Design review of a minibinder against a Brachyspira hyodysenteriae HAD family hydrolase

This site on the HAD family hydrolase from Brachyspira hyodysenteriae poses a mixed chemical problem. A strand offers backbone hydrogen bonds, a neighbouring helix presents leucine and phenylalanine, and lysines and glutamates border that greasy surface. All structures and binding outcomes here are computed predictions, and none comes from an experiment.

Target sequence: MNKLDLVIFDMDGLLLDTETISLAAWKKSFKNYNVNIDVEKLFFSKILGSNENAIKNTIMEISNNNEKLFYDIIKSQVDESFNIVREDGINIKKGANELIKFLNDNNIKKAIASSSIRKKVDLYLEKTNLKKEFDYIVCGDEAEFPKPYPHLYNNALQLF

Starting binder, 63 residues: MKVAYLFYKSGSFGLYEIEAYGEDGKEVPIDEEDFKILMRILELMDSDDEDDEEEIAELLKQL

This is the structural model for those sequences.
């Protein structure tokens, strides 16, 4: 492989099975607030792969524009995600450890870029013992985060 | 020139993307053979097949 100094991973759906956790947490949140819908259909049709504003609009619509219910459902989904991962852990994707080992063996640095908040990213990486593998971690609550991620490249490349 | 790769999964179809960037933050080309090998590895990581770990290991040897 040609000279490569850094690999940046999107954590969600690539290194960790965050989709399974997210779906389970939505199911629990809607159940907590007696919202009777087909959560799997909603998840795969309107939530998975959508940006934050699209997801918020979907939940507000389901909440019949009730701001308190909207907030409660979203907060409950976040809380249930933390509970699931604290109690049951989260799976590392097949091959992720092998890829990380390859990068280590070739002295290639590793970073995480995630649209998720720092608290979630830290918990998930700690539960999988992966946090120590990454030289840089950039989260959705910390900076502008459009792709590509030029601020991450500038900082990482300058530090090498 | 220092080079960074970005690995990510785009959209609900689960399509993997690999982009490469140089020191100025501008996109640069990726070696075609390395790109094919890396894309296959990422696809196998998301596959339901139980035997893919051995294939991933063999692909990593080719990089």
């Amino acid at each position: 492989m040609n000279k490569l100094d850094l690999v940046i991973f999107d954590m969600d759906g690539l290194l960790l099975d965050t989709e399974t956790i997210s779906l389970a947490a939505w199911k629990k949140s809607f159940k907590n607030y007696n919202v009777n819908i087909d959560v799997e259909k909603l998840f795969f049709s309107k939530i998975l792969g959508s940006n934050e504003n699209a997801i918020k609009n979907t939940i507000m619509e389901i909440s019949n524009n009730n701001e308190k219910l909207f907030y409660d459902i979203i907060k409950s989904q976040v809380d249930e995600s933390f509970n699931i991962v604290r109690e049951d852990g989260i799976n590392i994707k097949k091959g992720a450890n092998e890829l990380i080992k390859f990068l280590n063996d070739n002295n290639i640095k590793k970073a995480i870029a995630s649209s998720s908040i720092r608290k979630k990213v830290d918990l998930y990486l700690e539960k999988t013992n992966l946090k120590k593998e990454f030289d840089y971690i950039v989260c959705g609550d910390e900076a502008e985060f459009p792709k590509p991620y030029p601020h991450l490249y500038n900082n990482a490349l300058q530090l090498f | 020139m220092k080079v960074a790769y970005l690995f990510y999964k785009s959209g609900s179809f689960g399509l993997y993307e690999i982009e490469a960037y140089g020191e100025d933050g501008k996109e640069v080309p990726i070696d075609e053979e390395d790109f094919k090998i890396l894309m296959r590895i990422l696809e196998l990581m998301d596959s339901d097949d139980e035997d893919d770990e051995e294939e991933i290991a063999e692909l990593l040897k080719q990089l």

The binder's first strand pairs with target D5 through D10, its first helix reaches target K93 through A96, and its second helix lies against target K94, E98, L99 and F102. Mutations always refer to the binder. Each trial is made from and compared with the template, the best design so far.

Trial 1 combines M45W, E53K and L60I. M45 rests on target K94, G95 and A96, E53 on target K94, and L60 on target E98, L99 and F102. The set is predicted to weaken binding greatly. No reliable complex emerges, so crowding by tryptophan, charge reversal and altered branching all remain possible causes.

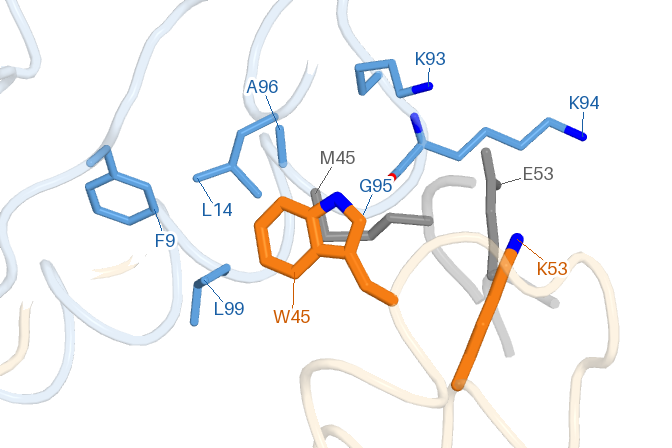
M45W and E53K near target K93 through A96, with old side chains gray, new ones orange and target residues blue. Throughout, dashed lines are the polar contacts of just the one model drawn; a bond that most other predictions lack is treated as absent in the text.

Trial 2 makes L38F in the first helix, where leucine only grazes target M1. The variant is expected to be a stronger binder and becomes the template. F38 reaches target M1, L4 and L99, and binder L42 gains contact with target L14. The larger ring probably fills hydrophobic space that leucine leaves open.

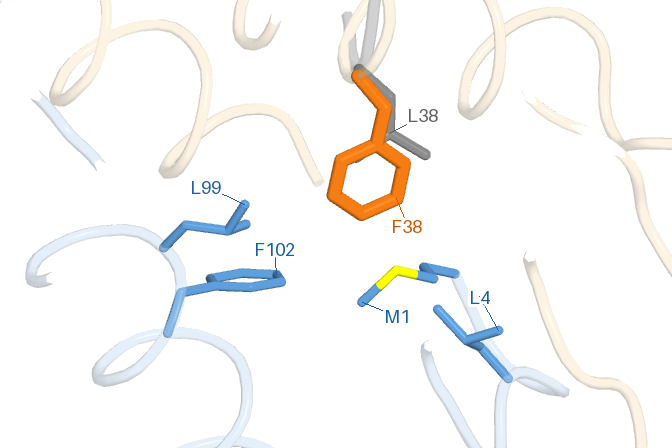
L38F among target M1, L4, L99 and F102.

Trial 3 makes L63Y at the C-terminus, which lies against target M1 and F102. This is predicted to weaken binding substantially. Tyrosine keeps both partners, while binder F7 loses target L14. These contacts do little to explain so large an effect.

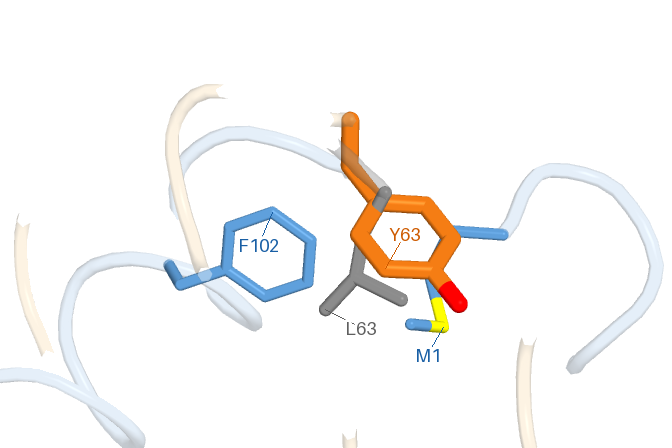
L63Y beside target M1 and F102.

Trial 4 combines V3Q, K9R and F38S. V3 pairs with the backbone of target D5 and L6, K9 touches target G13 and forms a salt bridge with E19, and F38 sits on target M1, L4 and L99. A weaker binder is expected. Q3 pairs with target K3 and D5, and R9 keeps its bridge while adding a hydrogen bond to target G13. S38 makes no lasting contact, so losing the ring is a plausible cause, though not isolated.

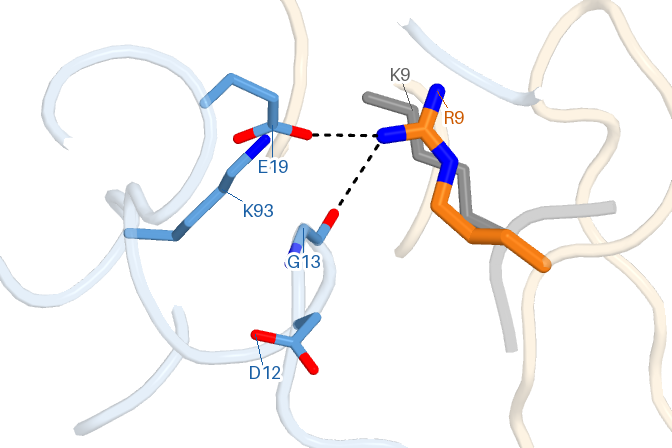
K9R with target G13, E19 and K93.

Trial 5 makes E53R in the second helix, where glutamate leans on target K94 near the similarly charged E98. The mutation is predicted to weaken binding sharply, and the binder cannot be reliably placed. Arginine might suit target E98, but its bulk or repulsion from target K94 may outweigh that.

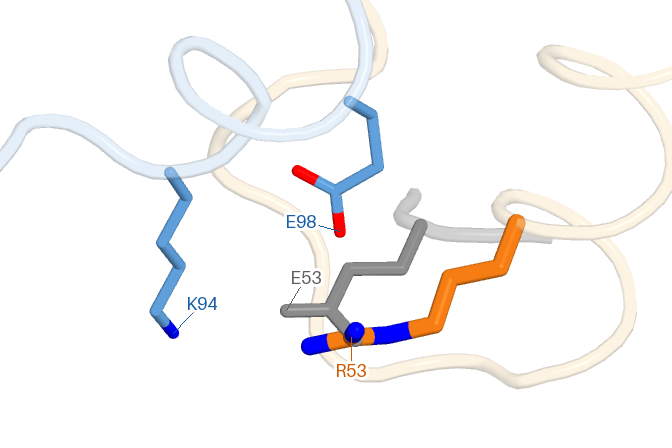
E53R with target K94 and E98.

Trial 6 makes D31P at a loop position with no persistent target partner. Predicted binding is about unchanged, and the template stays. Proline also stays off the interface, which probably explains the tolerance, although binder L63 gains a backbone hydrogen bond to target M1.

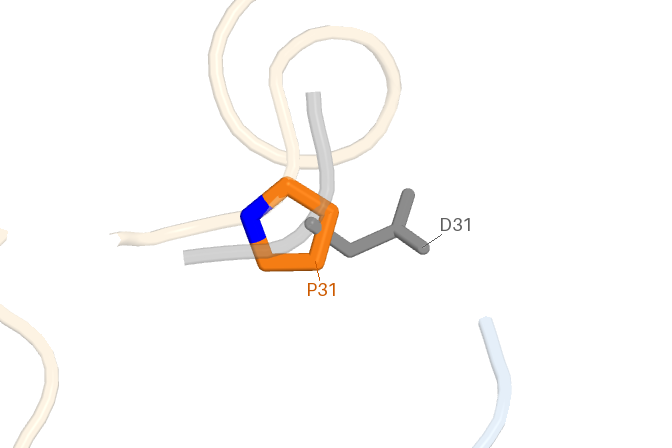
D31P, with no target residue close enough to draw.

Trial 7 combines K2L, L60A and L63I. K2 touches target D5 and F160, L60 covers target E98, L99 and F102, and L63 meets target M1 and F102. The result is expected to be a much weaker binder, with no dependable binding mode. Shortening L60 may remove important packing, but the other mutations could contribute.

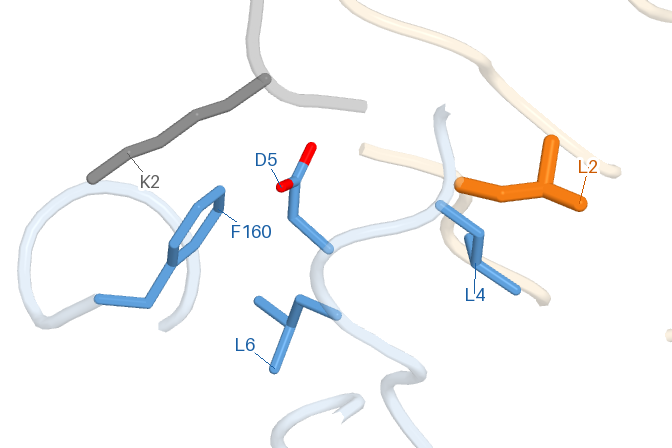
K2L, laid onto the template's pose, near target L4, D5, L6 and F160.

Trial 8 makes L60S alone, changing that same contact with target E98, L99 and F102. It is predicted to weaken binding greatly, leaving the binder's placement uncertain. Small, polar serine probably cannot cover this helix face, a reading consistent with the variant carrying alanine.

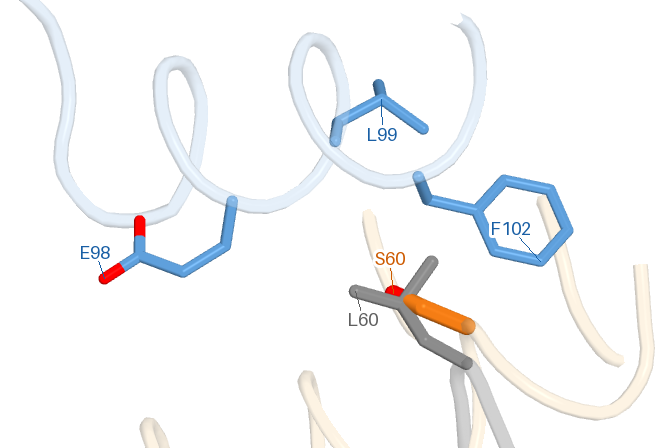
L60S, laid onto the template's pose, facing target E98, L99 and F102.

Trial 9 combines F13M, D34F and L63A. F13, in a loop, has no regular partner, D34 in the first helix touches target M1, and L63 touches target M1 and F102. Together they are predicted to weaken binding. M13 stays unengaged, A63 keeps only target F102, and F34 takes up target L4 as binder F38 loses it. The rings may compete for one surface, or the smaller terminal residue may be responsible.

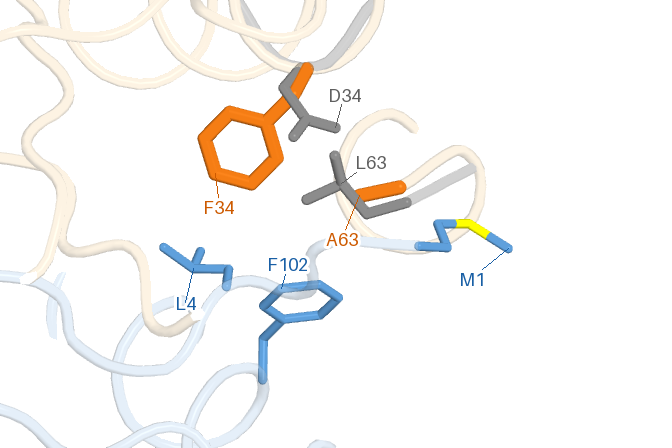
L63A and D34F around target M1, L4 and F102.

Trial 10 makes Y8I in the first strand, where tyrosine rests on target D10. The variant is expected to be a weaker binder. The binder shifts, with isoleucine touching target V7 and L14 and pairing with the backbone of target I8 and D10, originally the partners of binder F7. This suggests that the strand slips into a less favorable register.

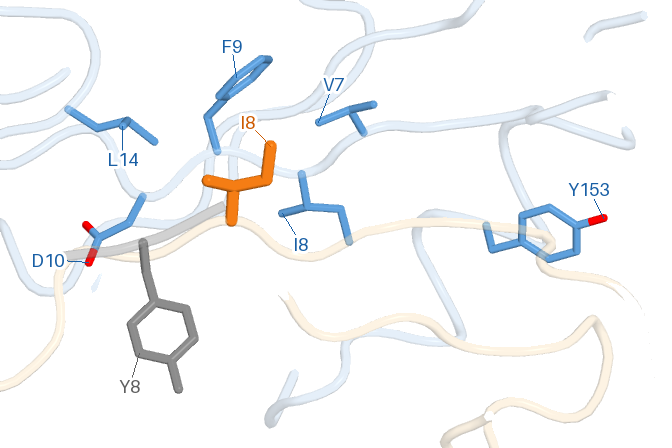
Y8I alongside target V7 through D10 and L14.

Trial 11 combines L6R, D52A and L63Y. L6 in the first strand touches target I8 and Y153, D52 in the second helix forms a salt bridge with target K94, and L63 meets target M1 and F102. The combination is predicted to strengthen binding and becomes the template. R6 retains target I8, A52 gives up the bridge, and Y63 lies on target L4 and F102. Binder M1 also gains a backbone hydrogen bond to target K3. Since L63Y alone fares badly, its effect apparently depends on its companions, and no single mutation can take the credit.

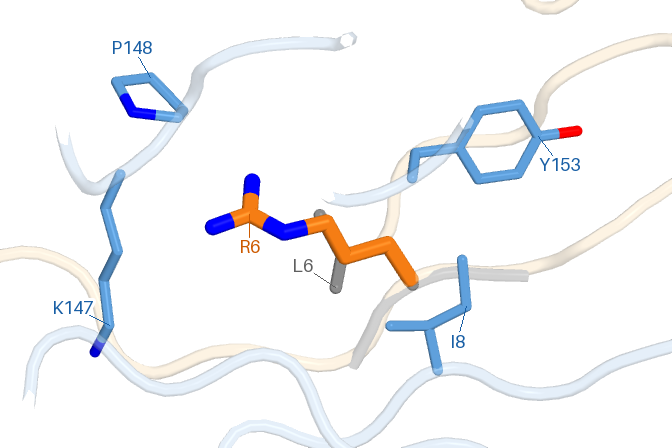
L6R near target I8, K147, P148 and Y153.

Trial 12 combines V3L, E53D and Y63H. V3 touches target N2 and L4 while pairing with K3 and D5, E53 leans on target K94, and Y63 covers target L4 and F102. These mutations are predicted to weaken binding. L3 pairs with target D5 and L6, D53 only brushes the target, and H63 trades target L4 for M1. Binder F38 also leaves target L4 and binder M1 loses its backbone bond, suggesting a looser hold on the target's N-terminal segment.

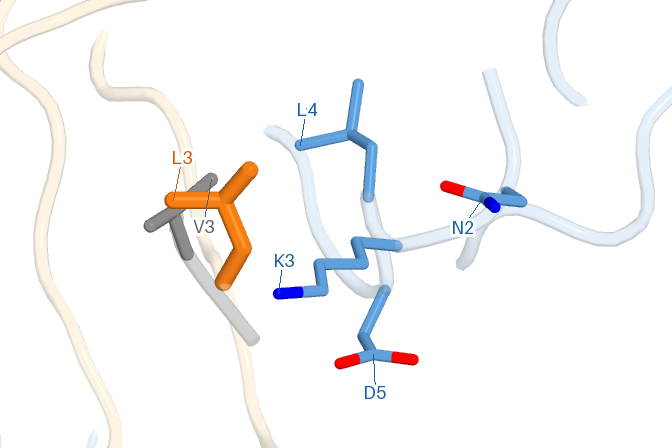
V3L beside target N2 through D5.

Trial 13 combines G11E, D24L and M45K. In the loops, G11 grazes target G49 and D24 has no stable partner, while M45 sits on target G95 and A96. A far weaker binder is expected, and no trustworthy complex results. Burying a charge at position 45 near target K93 and K94 could be costly, though the trial does not isolate it.

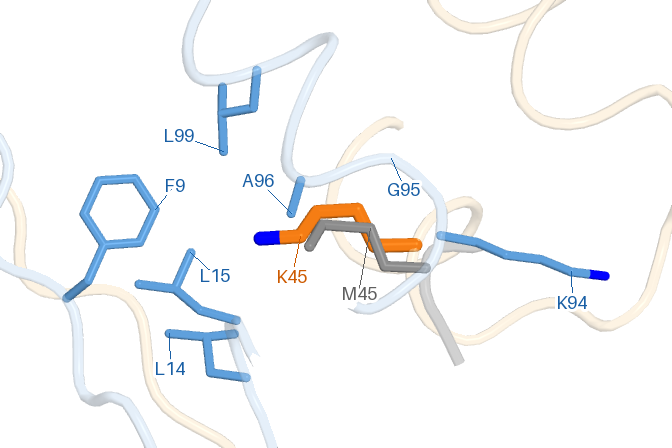
M45K among target F9, L14, K94, G95 and A96.

Trial 14 combines G11D, E23D and E53D. G11 skims target G49, loop residue E23 makes no lasting contact, and E53 touches target K94. The set is predicted to weaken binding. D11 brushes target G49 through N51, the backbone of D23 hydrogen bonds to target Y153, and D53 keeps target K94. The contacts offer no clear explanation.

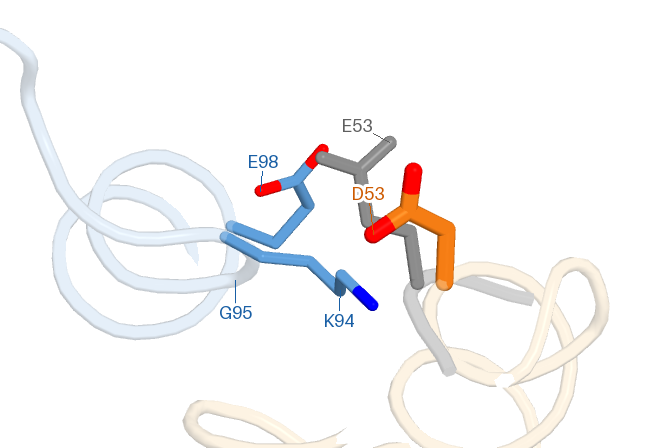
E53D near target K94, G95 and E98.

Trial 15 makes D48E in a loop that lightly touches target K94. Binding is expected to stay about the same, and the template is kept. Glutamate carries the same charge and makes the same marginal contact, so the extra length seems to matter little.

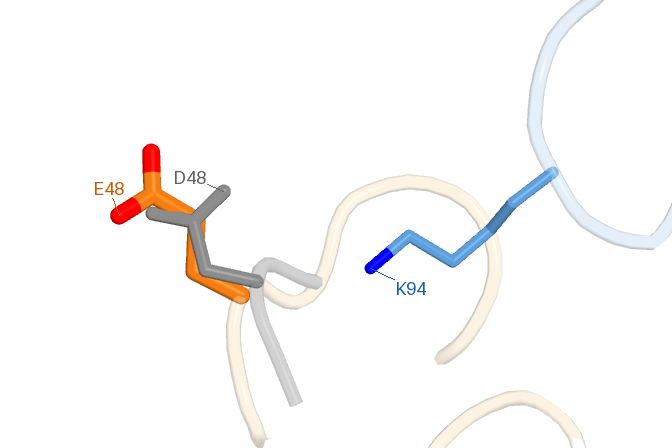
D48E beside target K94.

Trial 16 makes E53Q, neutralizing the residue that rests on target K94 near E98. Predicted binding is essentially unchanged, and the mutation is not carried forward. Glutamine touches and hydrogen bonds to target E98 instead, perhaps an even exchange. A negative charge here therefore appears dispensable.

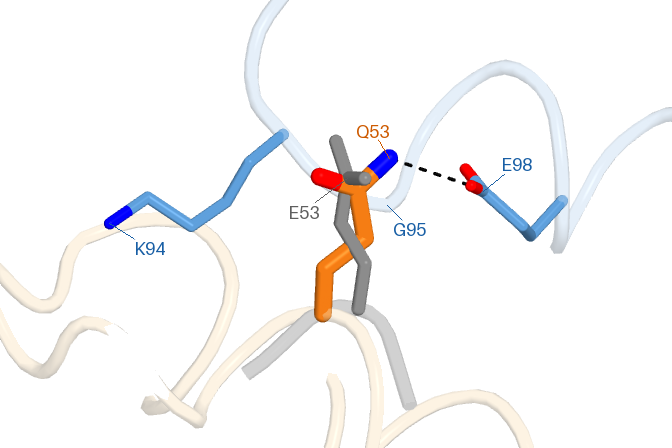
E53Q with target K94, G95 and E98.

The best design is the template from trial 11, carrying L6R, L38F, D52A and L63Y. Its interface is confidently modelled, and it is expected to be a much stronger binder than the starting design.

Final sequence: MKVAYRFYKSGSFGLYEIEAYGEDGKEVPIDEEDFKIFMRILELMDSDDEDAEEEIAELLKQY

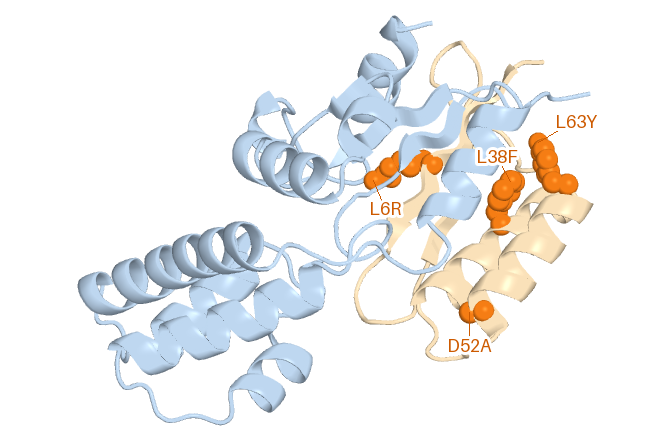
The final complex, with the target pale blue, the binder pale orange and side chains that differ from the start as orange spheres.

The predictions favor a binder whose first strand pairs in register along target K3 through D10, with F7 against target V7, F9 and L99 and tyrosine rather than isoleucine at position 8. They also favor substantial hydrophobic side chains over target L4, L99 and F102, where single mutations support phenylalanine at binder position 38 and leucine at 60. Tyrosine at 63 is favored only alongside L6R and D52A. Binder M45 on target G95 and A96, and salt bridges from binder K9 and D46 to target E19 and K93 respectively, persist but are not tested individually.

Binder position 53 accepts glutamate or glutamine, and the loop mutations at 31 and 48 change little. The predictions argue most clearly against arginine at 53 and serine at 60. Lysine or aspartate at 53, tryptophan or lysine at 45, and serine at 38 are also disfavored, though only on the evidence of combined mutations.